# Nanobody substitutions against an archaeal ArnR1-like protein

The target is an ArnR1-like winged helix-turn-helix domain-containing protein from Archaea.

Target sequence: MFKKRRIKKDYDAALAEGETGDAEKILKENPWLQDYIEEDDDAEIGFKQICGAIGIMEDELHGPVPIDEVLYCLEMDFSNKMPASELESLLISLEAKNYIKNEAGGYTLTIEGGRICDNYLNKISRELHQELELDSI

Starting nanobody, numbered sequentially along the chain: EVQLVESGGGLVQTGDSLRLSCAASGSISRILEMAWFRQAPGKQRELVARVTSGGSIDYADFAKVRFTISRDTAKQTVYLQMSSLRPEDTAVYYCAVLGIVQVYWGQGTQVTVSS

A model of the two together, with the target as the first chain:
């Protein structure tokens, strides 16, 4: 019990400090920790960010989005760096849910995936503007 | 990492003009909005003006007539042209840049308007 709690604290601390390499190492050595991470709805947030990234890049590329462009957008625009293998697993799940399609040249949003993308990006925008106004009061 | 650098502040007299600049550098991959805020002594920080990536502009009521926001997309730079300055415009002026998931703030530049 106490050892697992300490390992979770070390993982959380590594993420809070931006030490993603250390966090990935802790997770790899402690596979059971994945269940605790998903208790915080991180998997749902990850799905929304992937839809957001595909939507942004589909508009820029005017077509299907290769996985490396999804990885790049997640890292650079969403501050969410993940291994390609993790993204591949999430993309399979999103495809099974009919939020995305895997086409020649990469991924595109379905109608439902586009709705998730727009709702998520609009929600983030509102939250950031609210933070701006609170800081300015 | 990302650096916002304000410049153009200083001590001026009532009726003078100033042009503030803020350059965003580094790795801001997507800028959705650029804005100016100000904070007078003993007061809360308040919006002055904002401009979106699509070119939409919004001004606070006190700024509508006398201030003009603009941007240079090639240089990732936002400007605030302030005209007919008054003592109540005395404040620290801050640049803000809105990315997709976070806001970046500059260090601020002091504007002091003497009567």
């Amino acid at each position: 019990m106490f050892k697992k709690r300490r390992i979770k604290k070390d993982y959380d601390a590594a993420l809070a400090e931006g030490e993603t390499g250390d966090a990935e190492k802790i997770l790899k050595e402690n596979p059971w920790l994945q269940d605790y991470i998903e208790e915080d709805d991180d998997a749902e947030i990850g799905f929304k960010q992937i839809c957001g990234a595909i939507g942004i890049m589909e508009d820029e590329l005017h077509g299907p989005v290769p996985i490396d462009e999804v990885l790049y957008c997640l890292e650079m625009d969403f501050s969410n760096k993940m291994p390609a293998s993790e993204l591949e697993s999430l993309l399979i799940s999103l495809e099974a849910k009919n939020y995305i399609k895997n086409e020649a040249g990469g991924y595109t949003l379905t109608i439902e995936g586009g709705r998730i993308c727009d709702n998520y990006l609009n929600k983030i925008s509102r939250e950031l503007h609210q933070e701006l106004e609170l800081d300015s009061i | 990492e990302v650096q916002l650098v304000e410049s153009g502040g200083g001590l001026v007299q009532t009726g003078d003009s100033l042009r503030l600049s803020c350059a965003a550098s580094g790795s801001i991959s997507r800028i959705l909005e650029m804005a100016w805020f100000r904070q007078a002594p003993g007061k809360q920080r308040e919006l002055v003006a904002r401009v979106t990536s699509g070119g939409s502009i919004d001004y606070a009521d006190f700024a509508k007539v006398r201030f003009t926001i603009s941007r240079d997309t090639a240089k990732q730079t936002v400007y605030l042209q302030m005209s007919s300055l008054r003592p109540e415009d005395t404040a620290v002026y801050y640049c803000a840049v809105l990315g997709i998931v976070q806001v970046y703030w500059g260090q601020g530049t002091q504007v002091t308007v003497s009567s």

All structures and binding effects described here are computed predictions, not measurements.

## 1. S27→N and V103→Y

Binder S27, in CDR1, has no stable contact, while V103, in CDR3, rests against target L128 and L132. The predicted outcome of S27→N with V103→Y is a gain over the starting nanobody, and this candidate becomes the working design.

Y103 keeps the leucine contacts, reaches target E131 and hydrogen-bonds to D135, as does binder W105. N27 grazes target M76. The larger ring may cover more of the helix, but neither substitution can be credited separately.

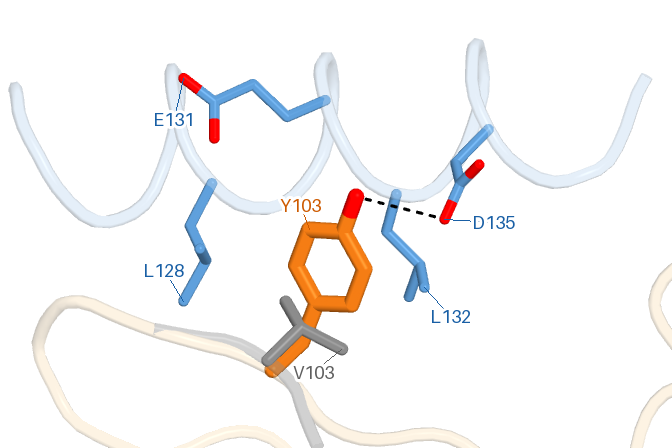
V103→Y beside target L128, E131, L132 and D135, with the old side chain gray, the new one orange and target residues blue. Each close-up shows one of several predicted models, with close polar atoms joined by dashes; the text goes by what most predictions agree on, which may be fewer bonds.

## 2. D58→L and A96→I

Binder D58, in CDR2, makes no lasting contact, and A96, in CDR3, only brushes target L132. Together, D58→L and A96→I have a favorable predicted effect, and both are carried forward.

L58 meets the target's terminal I137, while I96 remains marginal at L132. Binder F37 shifts from target L132 to L134, joined by binder L47, and Y103 loses its bond to target D135. Better nonpolar coverage of the target's tail plausibly explains the gain.

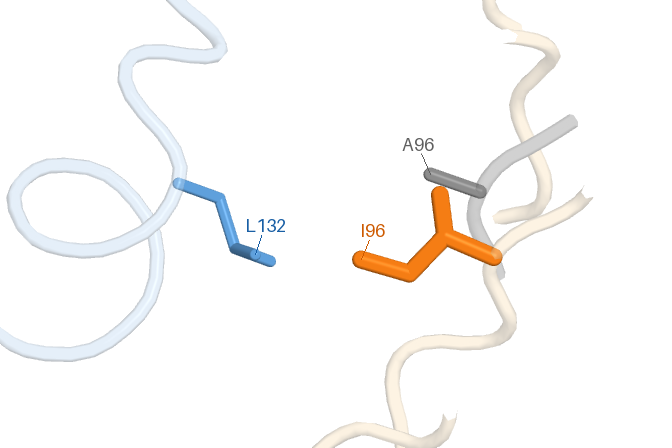
A96→I beside target L132.

## 3. E33→V and R50→S

Binder E33, in CDR1, hydrogen-bonds to target H129. R50, in CDR2, lies against target L134 and I137, bonds to the L134 backbone and forms a salt bridge with D135. The pair E33→V and R50→S severely compromises predicted affinity.

Neither replacement holds a contact. The shorter side chains probably leave the target's tail without its polar anchors.

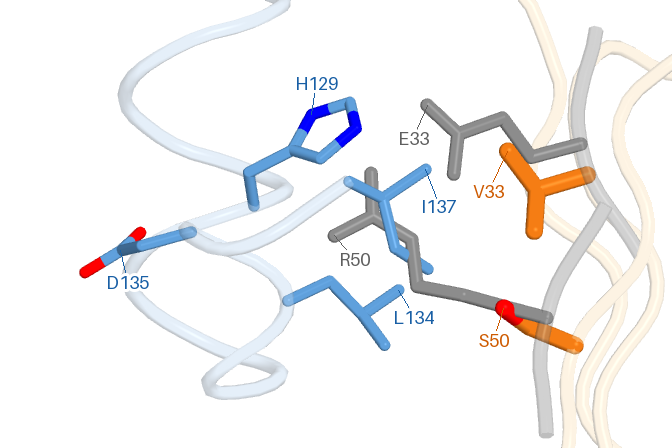
R50→S and E33→V with target H129, L134, D135 and I137.

## 4. L58→E and Y59→Q

In CDR2, binder L58 contacts target I137, which Y59 only skims. Under L58→E and Y59→Q, modelled binding is worse.

Both positions disengage, and binder F37 and L47 leave target L134, although F37 and R45 pick up target S136. Polar side chains likely make a poorer surface for the terminal isoleucine.

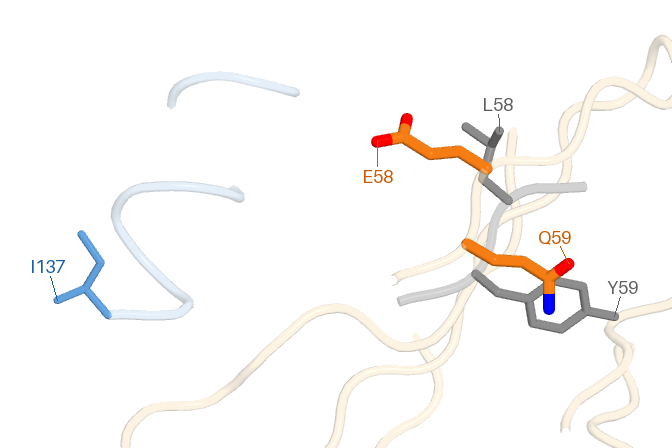
L58→E and Y59→Q near target I137.

## 5. V101→Q

Binder V101, in CDR3, sits against target F78 and I124. The model suggests that V101→Q hinders recognition of the target.

Q101 retains both contacts and adds a hydrogen bond to the F78 backbone, while binder contacts with the target's tail rearrange. The new bond may not repay the cost of placing an amide in a hydrophobic patch.

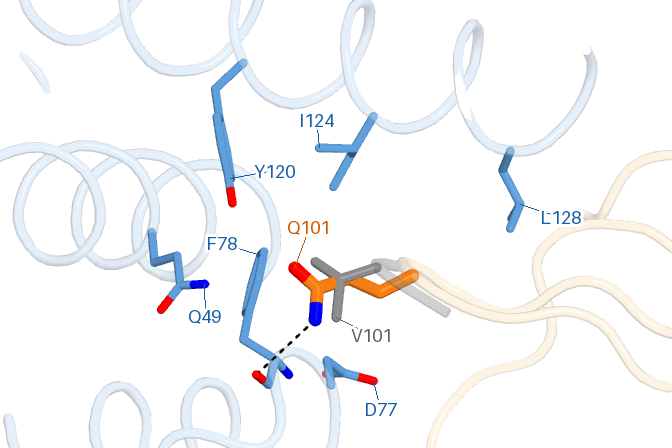
V101→Q among target Q49, D77, F78, Y120, I124 and L128.

## 6. I28→M and L98→H

Binder I28, in CDR1, lightly touches target M76, and L98, in CDR3, contacts target L128. Against the working design, I28→M with L98→H is predicted to bind far worse.

M28 only grazes target Y72 and M76, H98 touches L128 and L132, and binder S29 loses target M76 and D77. A polar ring among leucines or a disturbed CDR1 could be responsible.

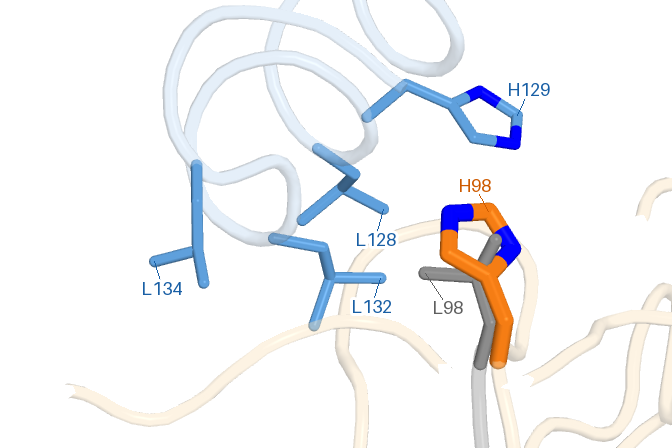
L98→H with target L128, H129, L132 and L134.

## 7. S29→R and E33→K

Binder S29, in CDR1, touches target M76 and hydrogen-bonds to D77, while E33 engages target H129. The computed outcome of S29→R with E33→K is a large loss.

The candidate has no reliable placement on the target, so its contacts cannot be assigned. Crowding at position 29 and charge reversal at 33 are both possible causes.

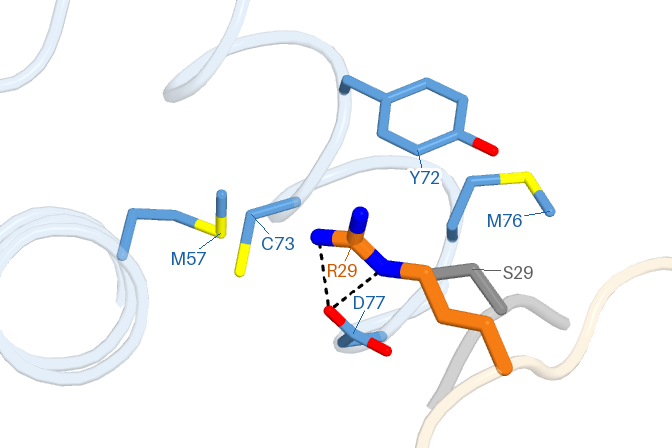
S29→R with target M57, Y72, C73, M76 and D77.

## 8. Y59→F

Binder Y59 makes only glancing contact with target I137. The predicted effect of Y59→F is about neutral, and the working design keeps its tyrosine.

F59 is equally peripheral, suggesting that the hydroxyl contributes little. Binder L98 shifts from target L128 to L132 and L134 without evident net cost.

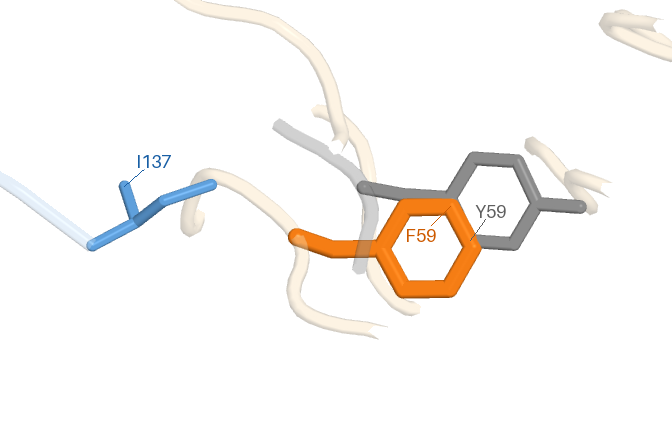
Y59→F near target I137.

## 9. N27→S and Y103→L

In the working design, binder N27 contacts target M76, and Y103 spans target L128, E131 and L132, hydrogen-bonding to E131. Combining N27→S with Y103→L sharply reduces predicted affinity.

S27 scarcely reaches M76, L103 retains only L132, and binder F37 and L47 release target L134. Contact thins at both ends of the interface, so the loss may be shared.

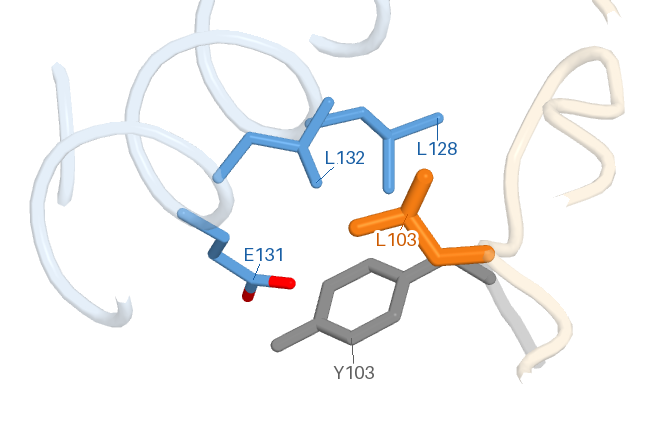
Y103→L with target L128, E131 and L132.

## 10. L58→M and I100→A

Binder L58 rests on target I137, and I100, in CDR3, fits against target I56, D77 and F78. Under L58→M and I100→A, computed binding is much worse.

M58 preserves the I137 contact, whereas A100 keeps only I56, and binder R30 loses that same target residue. An underfilled hydrophobic patch at position 100 is the likelier cause, though it is not tested alone.

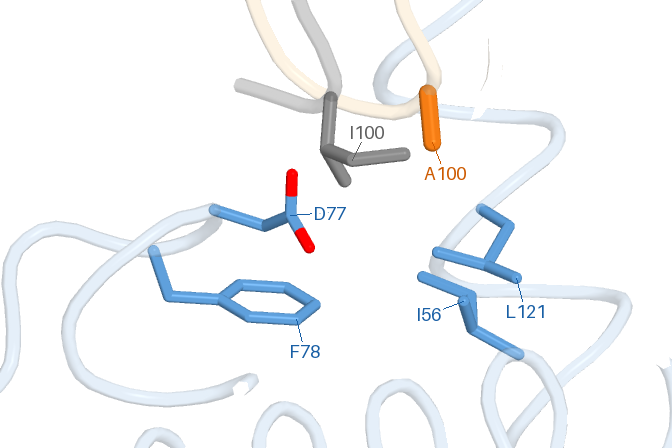
I100→A with target I56, D77, F78 and L121.

## 11. E33→K and L98→I

Binder E33 bonds to target H129, and L98 lies against the neighboring L128. The model indicates that E33→K with L98→I strongly hinders recognition.

K33 still bonds to H129, but I98 contacts target L132 instead of L128. Binder L47 leaves the target's tail, and R50 loses its bond to the target L134 backbone. The added positive charge or the altered branching may unseat this region.

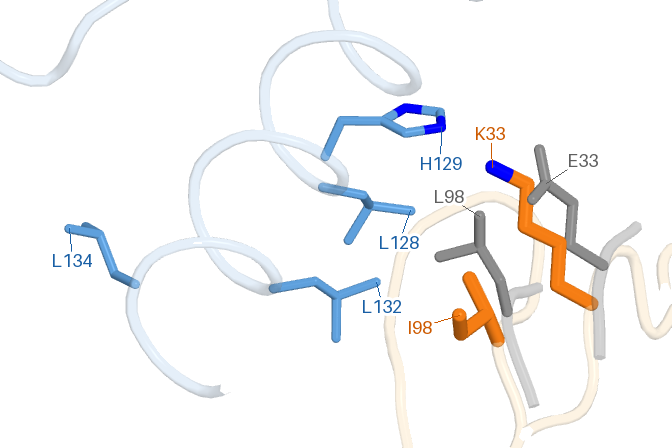
L98→I and E33→K with target L128, H129, L132 and L134.

## 12. R30→K and V101→A

Binder R30, in CDR1, touches target I56, forms salt bridges with E60 and D77, and bonds to D77 through its backbone. V101 contacts target F78 and I124. Relative to the working design, R30→K with V101→A is predicted to be worse.

K30 keeps the salt bridges but not the backbone bond, and A101 no longer reaches I124. Either loss could matter.

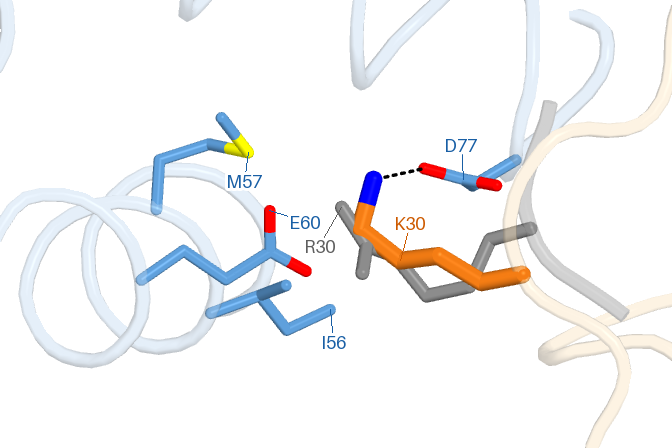
R30→K with target I56, M57, E60 and D77.

## 13. V101→I and Y103→L

Binder V101 meets target F78 and I124, while Y103 covers target L128, E131 and L132. The modelled outcome of V101→I with Y103→L is a loss.

Both replacements keep these neighbors, but the hydrogen bond to E131 disappears, and binder F37 and L47 lose target L134. Subtle changes in CDR3 shape may propagate to the target's tail.

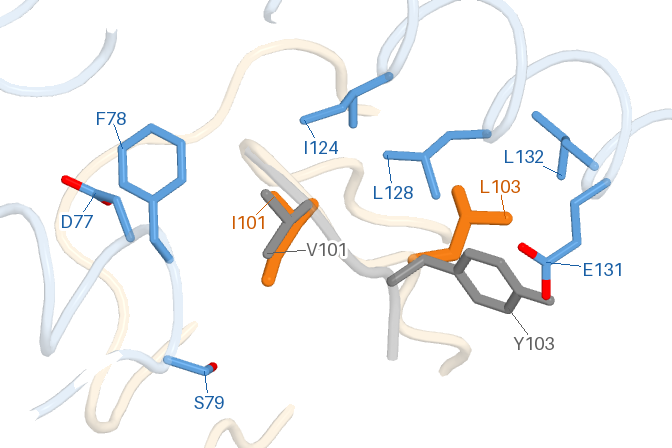
V101→I and Y103→L with target D77, F78, S79, I124, L128, E131 and L132.

## 14. R30→H

Binder R30 pairs with the acidic target residues E60 and D77, alongside I56. The predicted effect of R30→H is favorable, and the substitution enters the working design.

H30 keeps the I56 contact and the backbone bond, replacing the salt bridges with hydrogen bonds. Binder S29 gains a backbone bond to target D77 but leaves M76. A compact, less flexible side chain may suit this site better than a long cation.

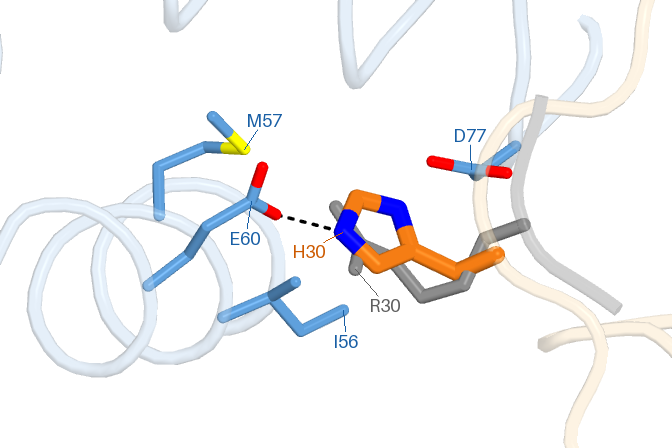
R30→H with target I56, M57, E60 and D77.

## 15. Y103→A

Binder Y103 lies along target L128, E131 and L132 and hydrogen-bonds to E131. Y103→A largely spares predicted affinity, and the working design is unchanged.

A103 only brushes the leucines, while binder L98 moves toward target L132 and L134. The ring therefore appears dispensable here. The contacts do not explain why alanine is tolerated when both L103 candidates fare worse, though those carry other substitutions.

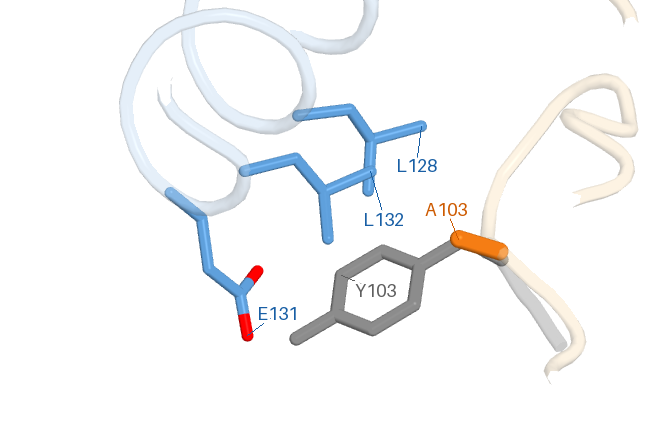
Y103→A with target L128, E131 and L132.

## 16. R50→I

Binder R50 hydrogen-bonds to target H129 and the L134 backbone, forms a salt bridge with D135, and lies against L134 and I137. Under R50→I, predicted binding is worse.

I50 retains just a faint contact with L134. Arginine's reach and polar tip appear to matter, consistent with the loss in the S50 candidate.

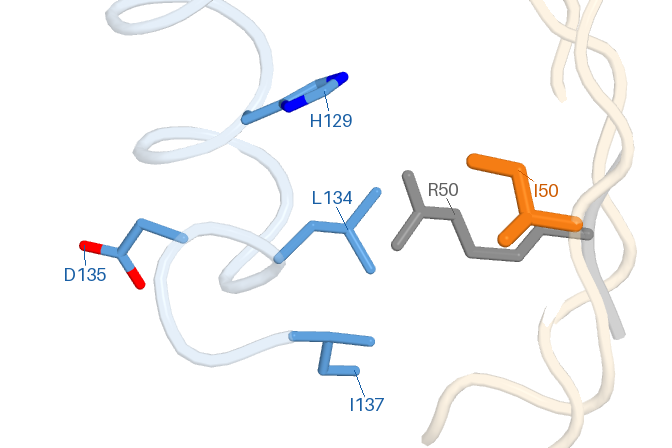
R50→I with target H129, L134, D135 and I137.

## 17. I100→E and Y103→F

Binder I100 contacts target I56, D77 and F78, and Y103 bonds to target E131. The model suggests that I100→E with Y103→F greatly impairs recognition.

No dependable binding arrangement emerges. Since position 103 tolerates even alanine, the more plausible cause is a carboxylate placed beside the hydrophobic patch and acidic D77.

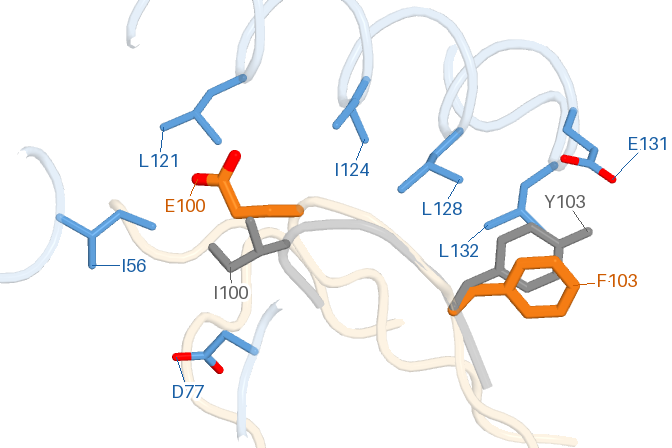
I100→E and Y103→F, overlaid on the earlier design's pose, with target I56, D77, L121, I124, L128, E131 and L132.

## 18. E33→W

Binder E33 touches and hydrogen-bonds to target H129. Compared with the working design, E33→W is predicted to be far worse.

W33 keeps a bond to H129 and adds target L132 and L134. However, binder L47 loses target L134 and I137, and R50 loses its bond to the L134 backbone. The bulky indole probably displaces the target's tail.

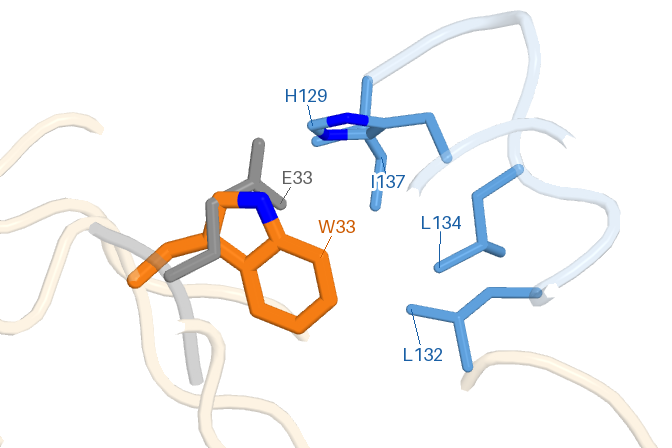
E33→W with target H129, L132, L134 and I137.

## Final design and target preferences

Candidate 14 is the best design overall, carrying S27→N, R30→H, D58→L, A96→I and V103→Y. It is predicted to bind far better than the starting nanobody, with a confidently modelled interface.

Final sequence: EVQLVESGGGLVQTGDSLRLSCAASGNISHILEMAWFRQAPGKQRELVARVTSGGSILYADFAKVRFTISRDTAKQTVYLQMSSLRPEDTAVYYCIVLGIVQYYWGQGTQVTVSS

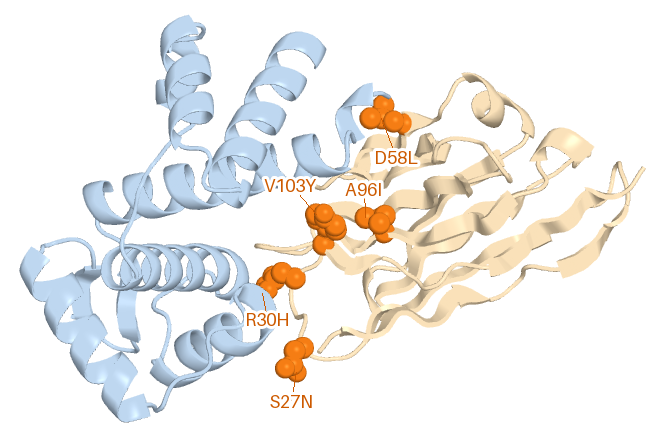
The final complex, with the target pale blue, the binder pale orange and side chains that differ from the start as orange spheres.

The predictions favor a binder that holds two target regions together. Around target E60 and D77, they favor histidine at binder position 30, with S29 retained. The adjoining patch of target I56, F78 and I124 appears to want nonpolar side chains of matching size, namely binder I100 and V101.

Along the target's C-terminal stretch, from L128 to I137, the predictions favor a hydrophobic surface built from binder F37, L47, L58, I96, L98 and W105, with E33 and R50 as polar anchors. Position 103 accepts tyrosine or alanine, and position 59 accepts tyrosine or phenylalanine.

The predictions argue against tryptophan at 33, isoleucine at 50 and glutamine at 101. Paired substitutions also caution against lysine at 33, a small or acidic residue at 100, and polar residues at 58 or 98. Added contacts are not expected to help when they dislodge the target's tail.